The target is a PTS EIIB type-2 domain-containing protein from Clostridia.

Target sequence: MKRIMAVCGSGLGSSFMVEMNITEVLRELGVEDQYEASHTSLADVTASDADIFVTGLDLADSASHLPELIVLDSLLDRDELKRKISEKLGL

Starting nanobody sequence: QLQLVESGGGLVQAGGSLRLSCTASGSYTEAGWFRQGPGKEREFVAYISVSDGSTYYADSVKGRFTISRDNAKNTLYLQMNSLKSEDTAVYYCAAIQRRGHIYRFVWGKGTRVTVSS

The two are predicted to dock like this:
Amino acid sequence: MKRIMAVCGSGLGSSFMVEMNITEVLRELGVEDQYEASHTSLADVTASDADIFVTGLDLADSASHLPELIVLDSLLDRDELKRKISEKLGL
Amino acid sequence: QLQLVESGGGLVQAGGSLRLSCTASGSYTEAGWFRQGPGKEREFVAYISVSDGSTYYADSVKGRFTISRDNAKNTLYLQMNSLKSEDTAVYYCAAIQRRGHIYRFVWGKGTRVTVSS
Repeated sequence: MKRIMAVCGSGLGSSFMVEMNITEVLRELGVEDQYEASHTSLADVTASDADIFVTGLDLADSASHLPELIVLDSLLDRDELKRKISEKLGL
Repeated sequence: QLQLVESGGGLVQAGGSLRLSCTASGSYTEAGWFRQGPGKEREFVAYISVSDGSTYYADSVKGRFTISRDNAKNTLYLQMNSLKSEDTAVYYCAAIQRRGHIYRFVWGKGTRVTVSS
């Protein structure tokens, strides 16, 4: 089971929305039984917390130390998320 | 393992009211309701924070739906008033389980709500 983690900034009440979108994209791509979704804050995240990380453009520089980083122009754009996850997974 | 069980779904006339319940088998930090209408993506409806009681609602349900929690029963509620046909969906309870600094969703199986016009 591989892990994909959303990395959110302080005060993000939309943590439900971002992780839900990841979960739904994984289901749409047919890989929901291979990946487990989660989230944490930028302040708490470490590189060992997941195999793939997802964050927004505003946090990208601060998260550049994370491996396999997907950067979204818009965190809530499900089409962008699906495209970039599909690319990362070679689908 | 945290488990969530929804109840209270059913058939109701437009303009009517329905209350959904979600009972949890353990603790969580945030919980909410999501829904999936026919042929649509699952969407956010409402959530509540356990720590401070803050609530948030999707624009489409603001003023009509109220999320609340009964701590003694470990039960989450969604009071749905002024129901519209567009509210027809399977409603899912979801909660965030915290393990250290990592958070993940746990989902219920869903309860069906049908709003007839």

Nothing here was measured: every structure and every effect on binding is a computed prediction.

The first trial changes binder Ile102 to Pro in the starting design, where the isoleucine rests against target Met5 and Asp49. The predicted effect on affinity is detrimental, and the starting design remains the running best. The variant cannot be placed reliably on the target, so there are no new contacts to inspect. Proline restricts the backbone, and it may distort this stretch of the binding loop.

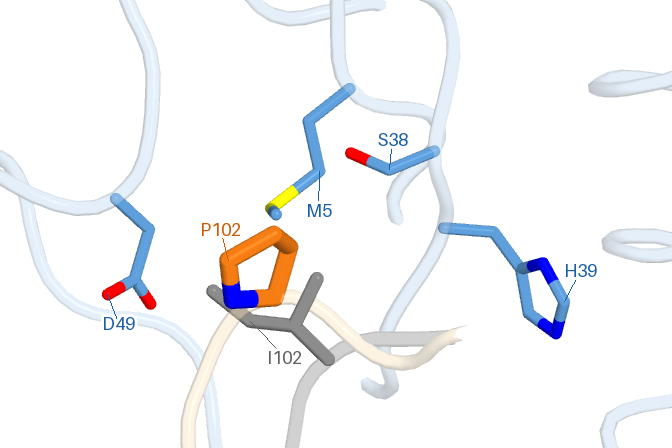
Ile102 to Pro, with the old side chain in gray, the new one in orange, and target Met5, Ser38, His39 and Asp49 in blue. Dashes in these pictures mark polar contacts in a single prediction; the text goes by what most predictions agree on, which may be fewer bonds.

Next comes binder Arg104 to Tyr. The arginine forms a salt bridge with target Glu36 and touches Ser38. Relative to the running best, the mutation gives an equivalent predicted binder and is not kept. Tyrosine lies against both target residues, and binder Trp107 gains contact with target Thr23. The added packing may offset the lost charge pair.

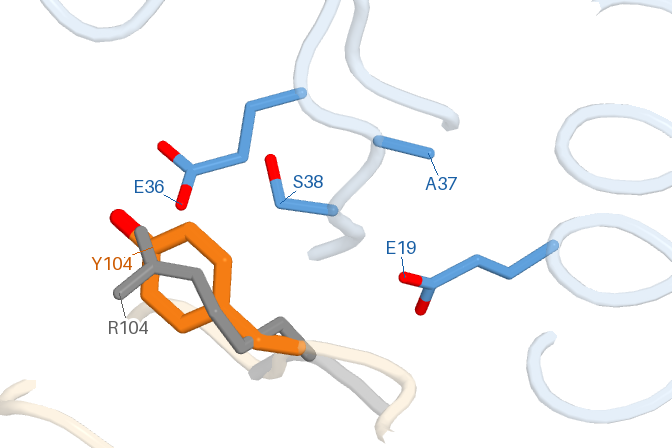
Arg104 to Tyr, shown with target Glu19, Glu36, Ala37 and Ser38.

The third trial takes binder Glu30 to Phe, replacing a side chain that only grazes target Phe16. The computed effect on binding is null, so glutamate stays. The new ring reaches target Leu12, a chemically suitable hydrophobic partner, but that contact is apparently not enough to give an advantage.

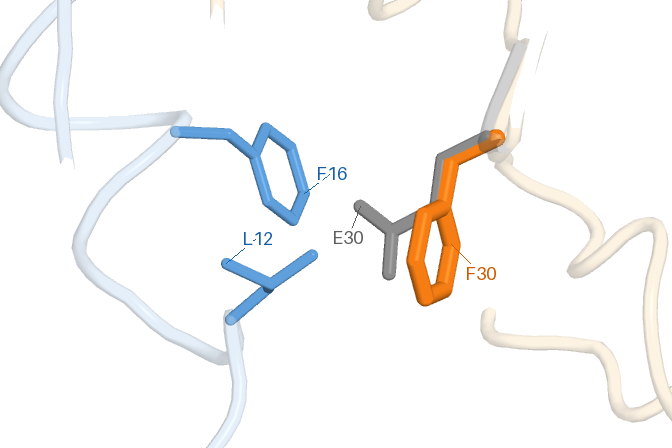
Glu30 to Phe, shown with target Leu12 and Phe16.

Binder Phe105 to Ala removes a ring that lies against target Phe16, Glu19 and Met20, from a residue whose backbone also hydrogen bonds to Glu19. In the prediction this seems to help binding, and the variant becomes the running best. Alanine keeps the backbone bond, and binder Ala94 now meets target Phe16. The large ring may have been crowding the interface, so a side chain that touches a lot is not necessarily contributing.

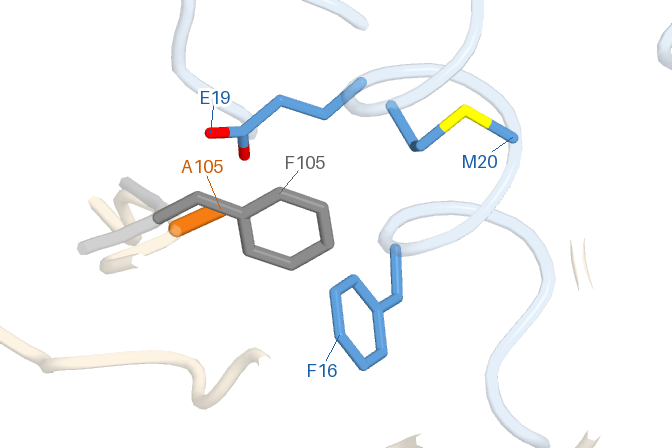
Phe105 to Ala, shown with target Phe16, Glu19 and Met20.

With Ala105 in place, the next mutation is binder Tyr103 to Arg. The tyrosine leans on target His39, and the two residues share a backbone-to-backbone hydrogen bond. The mutation appears to impair predicted binding and is dropped. Arginine preserves both interactions, although the backbone hydrogen bond between binder Arg42 and target Arg78 disappears. A flexible, charged chain may be a poorer partner for His39 than a broad aromatic ring.

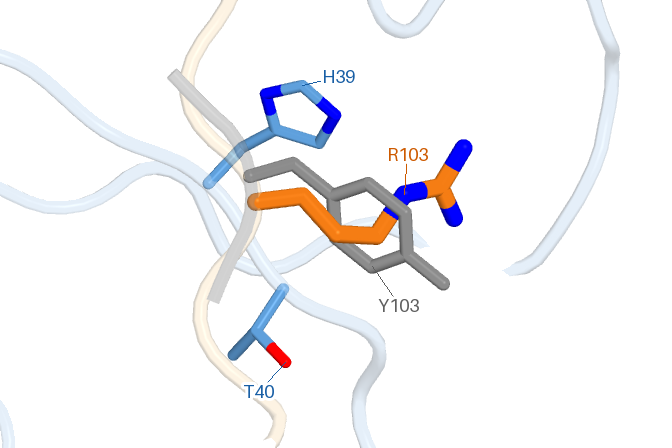
Tyr103 to Arg, shown with target His39 and Thr40.

Binder Tyr103 to His starts from the same packing and backbone bond with target His39. The expected effect on affinity is detrimental, so tyrosine stays. Histidine retains both interactions, which means the contacts do not explain the result. Taken with the arginine variant, it suggests a preference for tyrosine's larger ring.

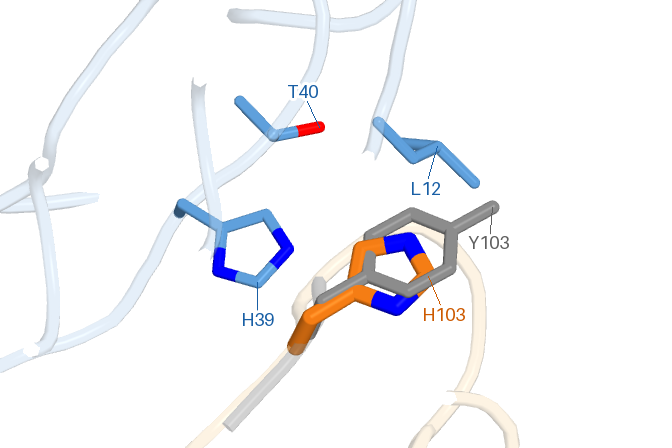
Tyr103 to His, shown with target Leu12, His39 and Thr40.

The seventh trial, binder Tyr103 to Pro, again alters the residue that touches target His39 and pairs with its backbone. Relative to the running best, this makes a far poorer predicted binder, and it is set aside. No dependable arrangement of the complex emerges. Proline has no amide hydrogen to donate and fits poorly into paired strands, so it probably disrupts the backbone pairing that arginine and histidine both preserve.

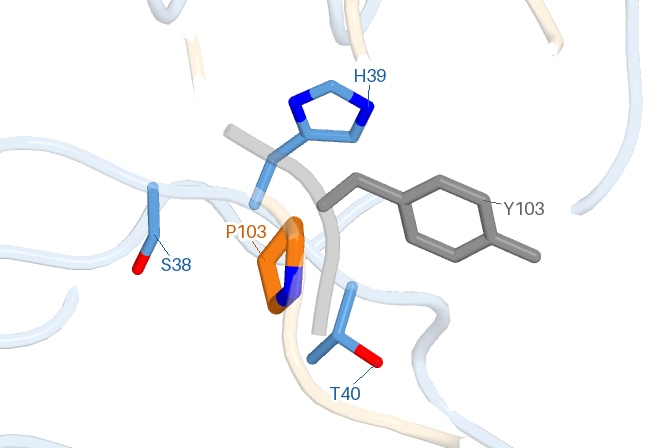
Tyr103 to Pro, laid onto the earlier design's pose, with target Ser38, His39 and Thr40.

Binder Tyr56 to Met changes a residue with no consistent contact with the target. The prediction puts its effect on binding at null, and the running best is unchanged. Methionine does reach target Gly13 and Met17. These contacts may be too peripheral to repay the cost of holding a flexible side chain still.

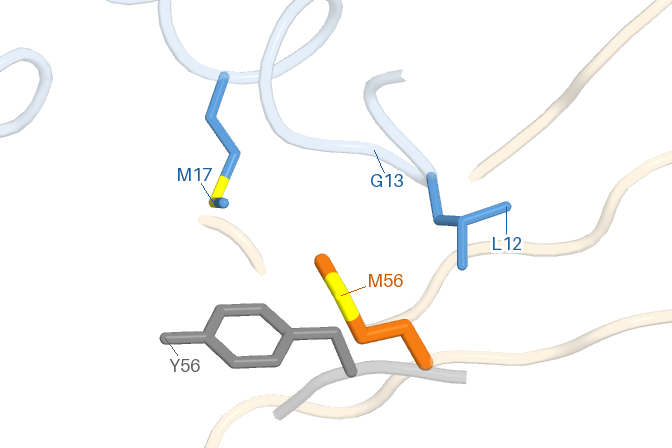
Tyr56 to Met, shown with target Leu12, Gly13 and Met17.

Binder Gly32 to Phe adds a ring where glycine makes only glancing contact with target Phe16. As modelled, it seems binding-neutral and is not carried forward. The ring settles against Phe16, as does binder Trp107, and binder Tyr103 reaches target Leu12. Meanwhile, binder Phe44 and Tyr47 lose target Met17 and Gly13, respectively, and binder Arg42 loses its backbone bond with target Arg78. The gains and losses plausibly cancel.

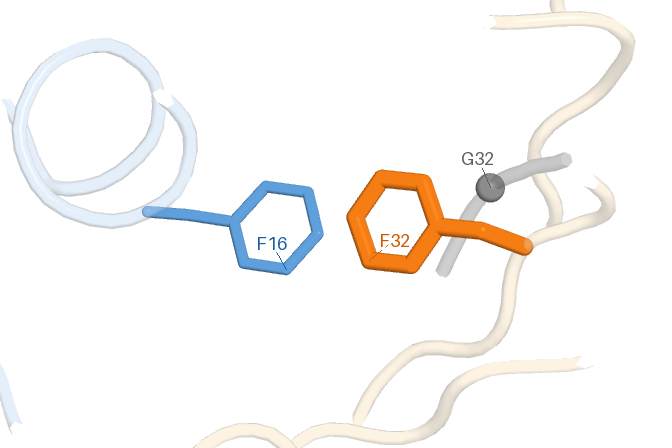
Gly32 to Phe, shown with target Phe16.

The tenth trial changes binder Ile96 to Ser. The isoleucine sits against target Phe16 and His39. The mutation appears to improve predicted binding, and it joins Ala105 in the running best. Serine touches only Phe16, but binder Glu30 now hydrogen bonds to target His39 and binder Ala105 meets target Met20, while binder Ala94 leaves Phe16. The smaller side chain may give its neighbors room to fit the target better.

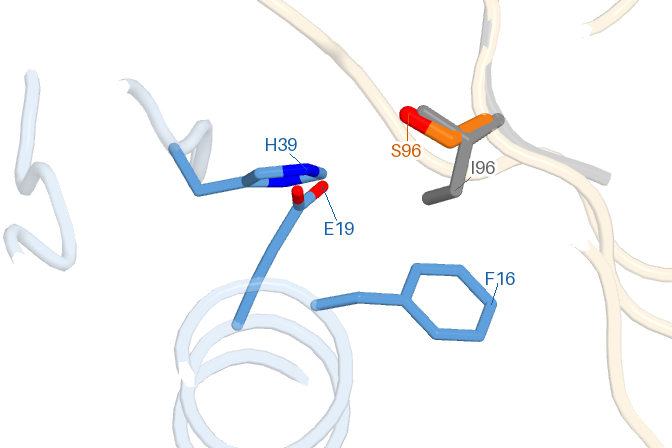
Ile96 to Ser, shown with target Phe16, Glu19 and His39.

Binder Glu30 to Arg reverses the charge of a residue that now rests on target Phe16 and hydrogen bonds to His39. The computed effect on affinity is detrimental, and the mutation is not kept. Arginine still bonds to His39 but trades Phe16 for target Leu12. Among other shifts, binder Phe34 moves from target Met20 to Gly13 and Met17, and binder Arg42 exchanges its packing against target Glu24 for Met20. A long, positive side chain may suit this largely nonpolar spot poorly and unsettle the surrounding fit.

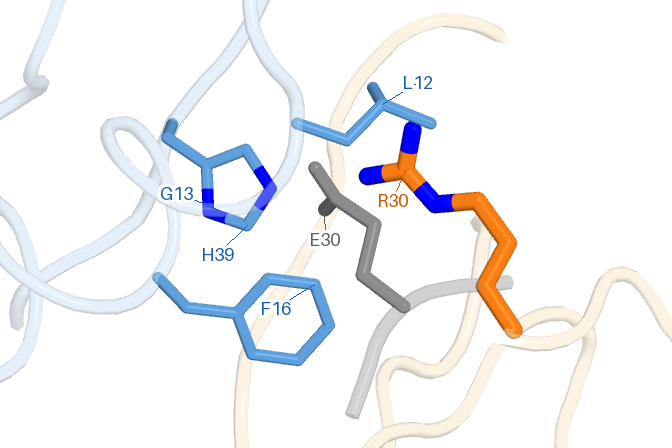
Glu30 to Arg, shown with target Leu12, Gly13, Phe16 and His39.

Binder Tyr47 to Val shortens a side chain that lies over target Gly13 and Phe16. Relative to the running best, the result is predicted to bind about equally well, so tyrosine remains. Valine holds on to Phe16 and touches target Met17 in place of Gly13, while binder Ser96 loses contact with Phe16. This position seems to accept more than one way of covering the hydrophobic surface.

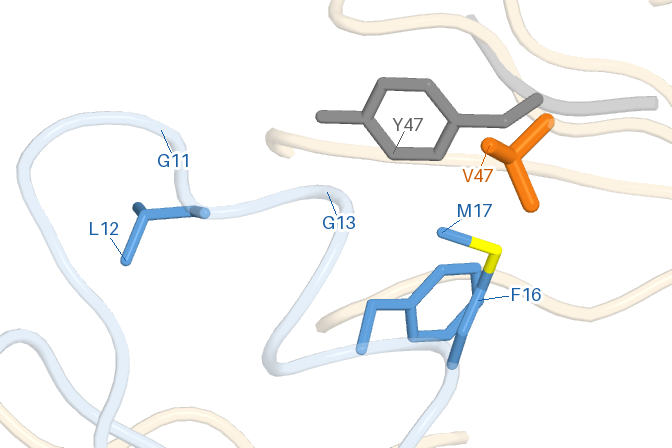
Tyr47 to Val, shown with target Gly11, Leu12, Gly13, Phe16 and Met17.

Next is binder Ile102 to Tyr, where the isoleucine still contacts target Met5 and Asp49. The predicted effect on binding is strongly unfavorable, and the running best stands. Tyrosine keeps Met5, leaves Asp49, and reaches target Ser38 and Arg3, hydrogen bonding to the latter. Elsewhere, binder Glu30 loses its bond to target His39, and binder Tyr47 and His101 part from target Phe16 and Asp44, respectively. The ring probably fits only by displacing the binder, at a cost that the new hydrogen bond cannot cover.

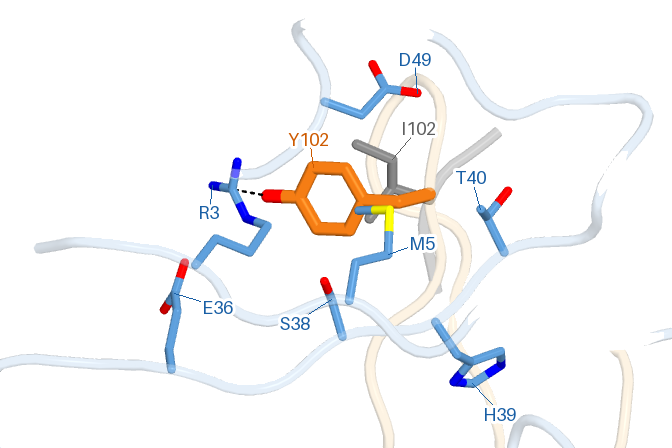
Ile102 to Tyr, shown with target residues including Arg3, Met5, Ser38 and Asp49.

Binder Glu30 to Val puts a short, branched side chain in place of the glutamate that touches target Phe16 and hydrogen bonds to His39. In the prediction this seems to help binding greatly, and it joins Ser96 and Ala105 in the running best. Valine gives up the hydrogen bond but nestles against both target Leu12 and Phe16. Binder Ala94, Ser96 and Tyr103 gain contact with target Phe16, His39 and Thr40, respectively, while binder His101 loses target Asp44.

A compact hydrophobic group probably fills this spot without burying a charge, as glutamate or arginine might. Phenylalanine is also hydrophobic yet brings no gain, which suggests that size matters too, although that trial uses the starting design and is not a direct comparison.

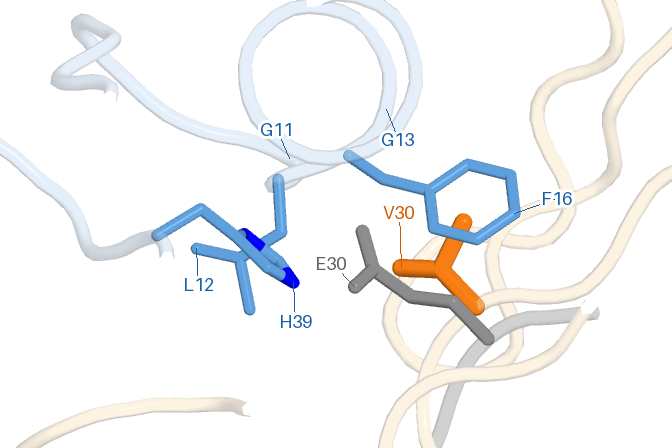
Glu30 to Val, shown with target Gly11, Leu12, Gly13, Phe16 and His39.

Binder Ile102 to His again replaces the side chain lying against target Met5 and Asp49. It appears to impair predicted binding severely, so isoleucine is retained. Histidine touches only Met5, and its binder neighbors His101 and Tyr103 lose their packing against target Asp49 and Thr40, respectively. With proline and tyrosine also faring poorly here, the likely lesson is that isoleucine's branched, nonpolar shape helps seat this whole segment.

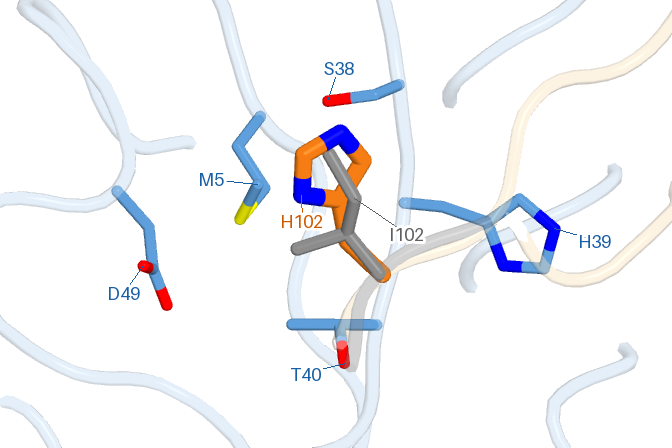
Ile102 to His, shown with target Met5, Ser38, His39, Thr40 and Asp49.

Binder Ala31 to Ser adds a hydroxyl to a residue that just brushes target Phe16. The predicted effect on affinity is highly detrimental, and alanine stays. Serine makes fuller contact with Phe16, and binder His101 regains target Asp44. However, binder Val30 loses both target Leu12 and Phe16, and binder Ser96 loses a hydrogen bond to target His39. Even this small polar addition may be enough to push the neighboring valine out of place.

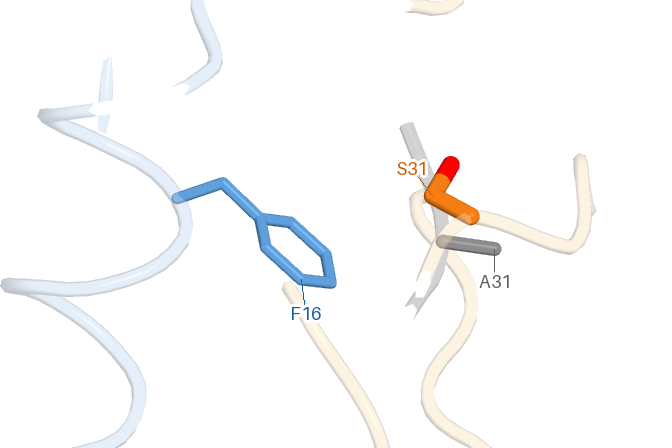
Ala31 to Ser, shown with target Phe16.

The best design overall carries Glu30 to Val, Ile96 to Ser and Phe105 to Ala. It is predicted to bind far better than the starting design, and its interface is modelled with confidence.

Final nanobody sequence: QLQLVESGGGLVQAGGSLRLSCTASGSYTVAGWFRQGPGKEREFVAYISVSDGSTYYADSVKGRFTISRDNAKNTLYLQMNSLKSEDTAVYYCAASQRRGHIYRAVWGKGTRVTVSS

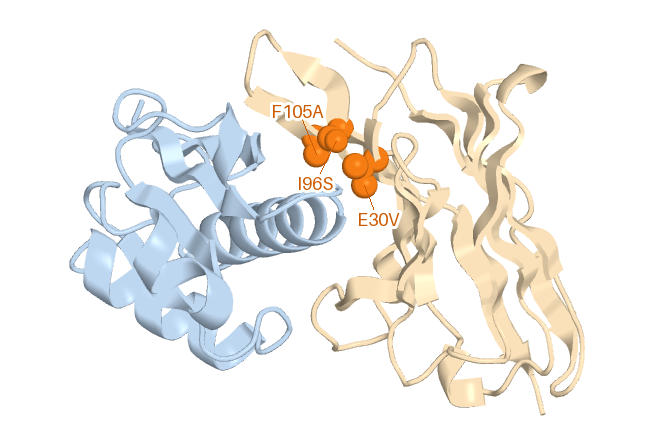
The whole final complex, with the target in pale blue, the binder in pale orange, and the side chains that differ from the start as orange spheres.

The predictions favor a binder that closely covers the target's hydrophobic patch of Leu12, Phe16, Met17 and Met20. Binder Phe34, Phe44, Tyr47 and Trp107 supply aromatic surface, though valine does about as well at 47. The gains come from smaller side chains around target Phe16: a compact hydrophobic valine at binder position 30, serine at 96 and alanine at 105, with alanine kept at 31.

They also favor keeping the binder's long loop seated along the target strand from Glu36 to Thr40. Binder His101 and Tyr103 make backbone hydrogen bonds with target Thr40 and His39, with tyrosine the preferred side chain among those tried at 103. Between them, position 102 does best with branched, nonpolar isoleucine against target Met5. Binder Arg42 and Arg104 add salt bridges to target Glu24 and Glu36, although tyrosine can stand in at 104.

The binder changes to avoid, on these predictions, are proline at 102 or 103, tyrosine or histidine at 102, arginine or histidine at 103, a charged residue at 30, and serine at 31. A new contact is not enough by itself: the favored side chains seem to be those that also let their neighbors sit well against the target.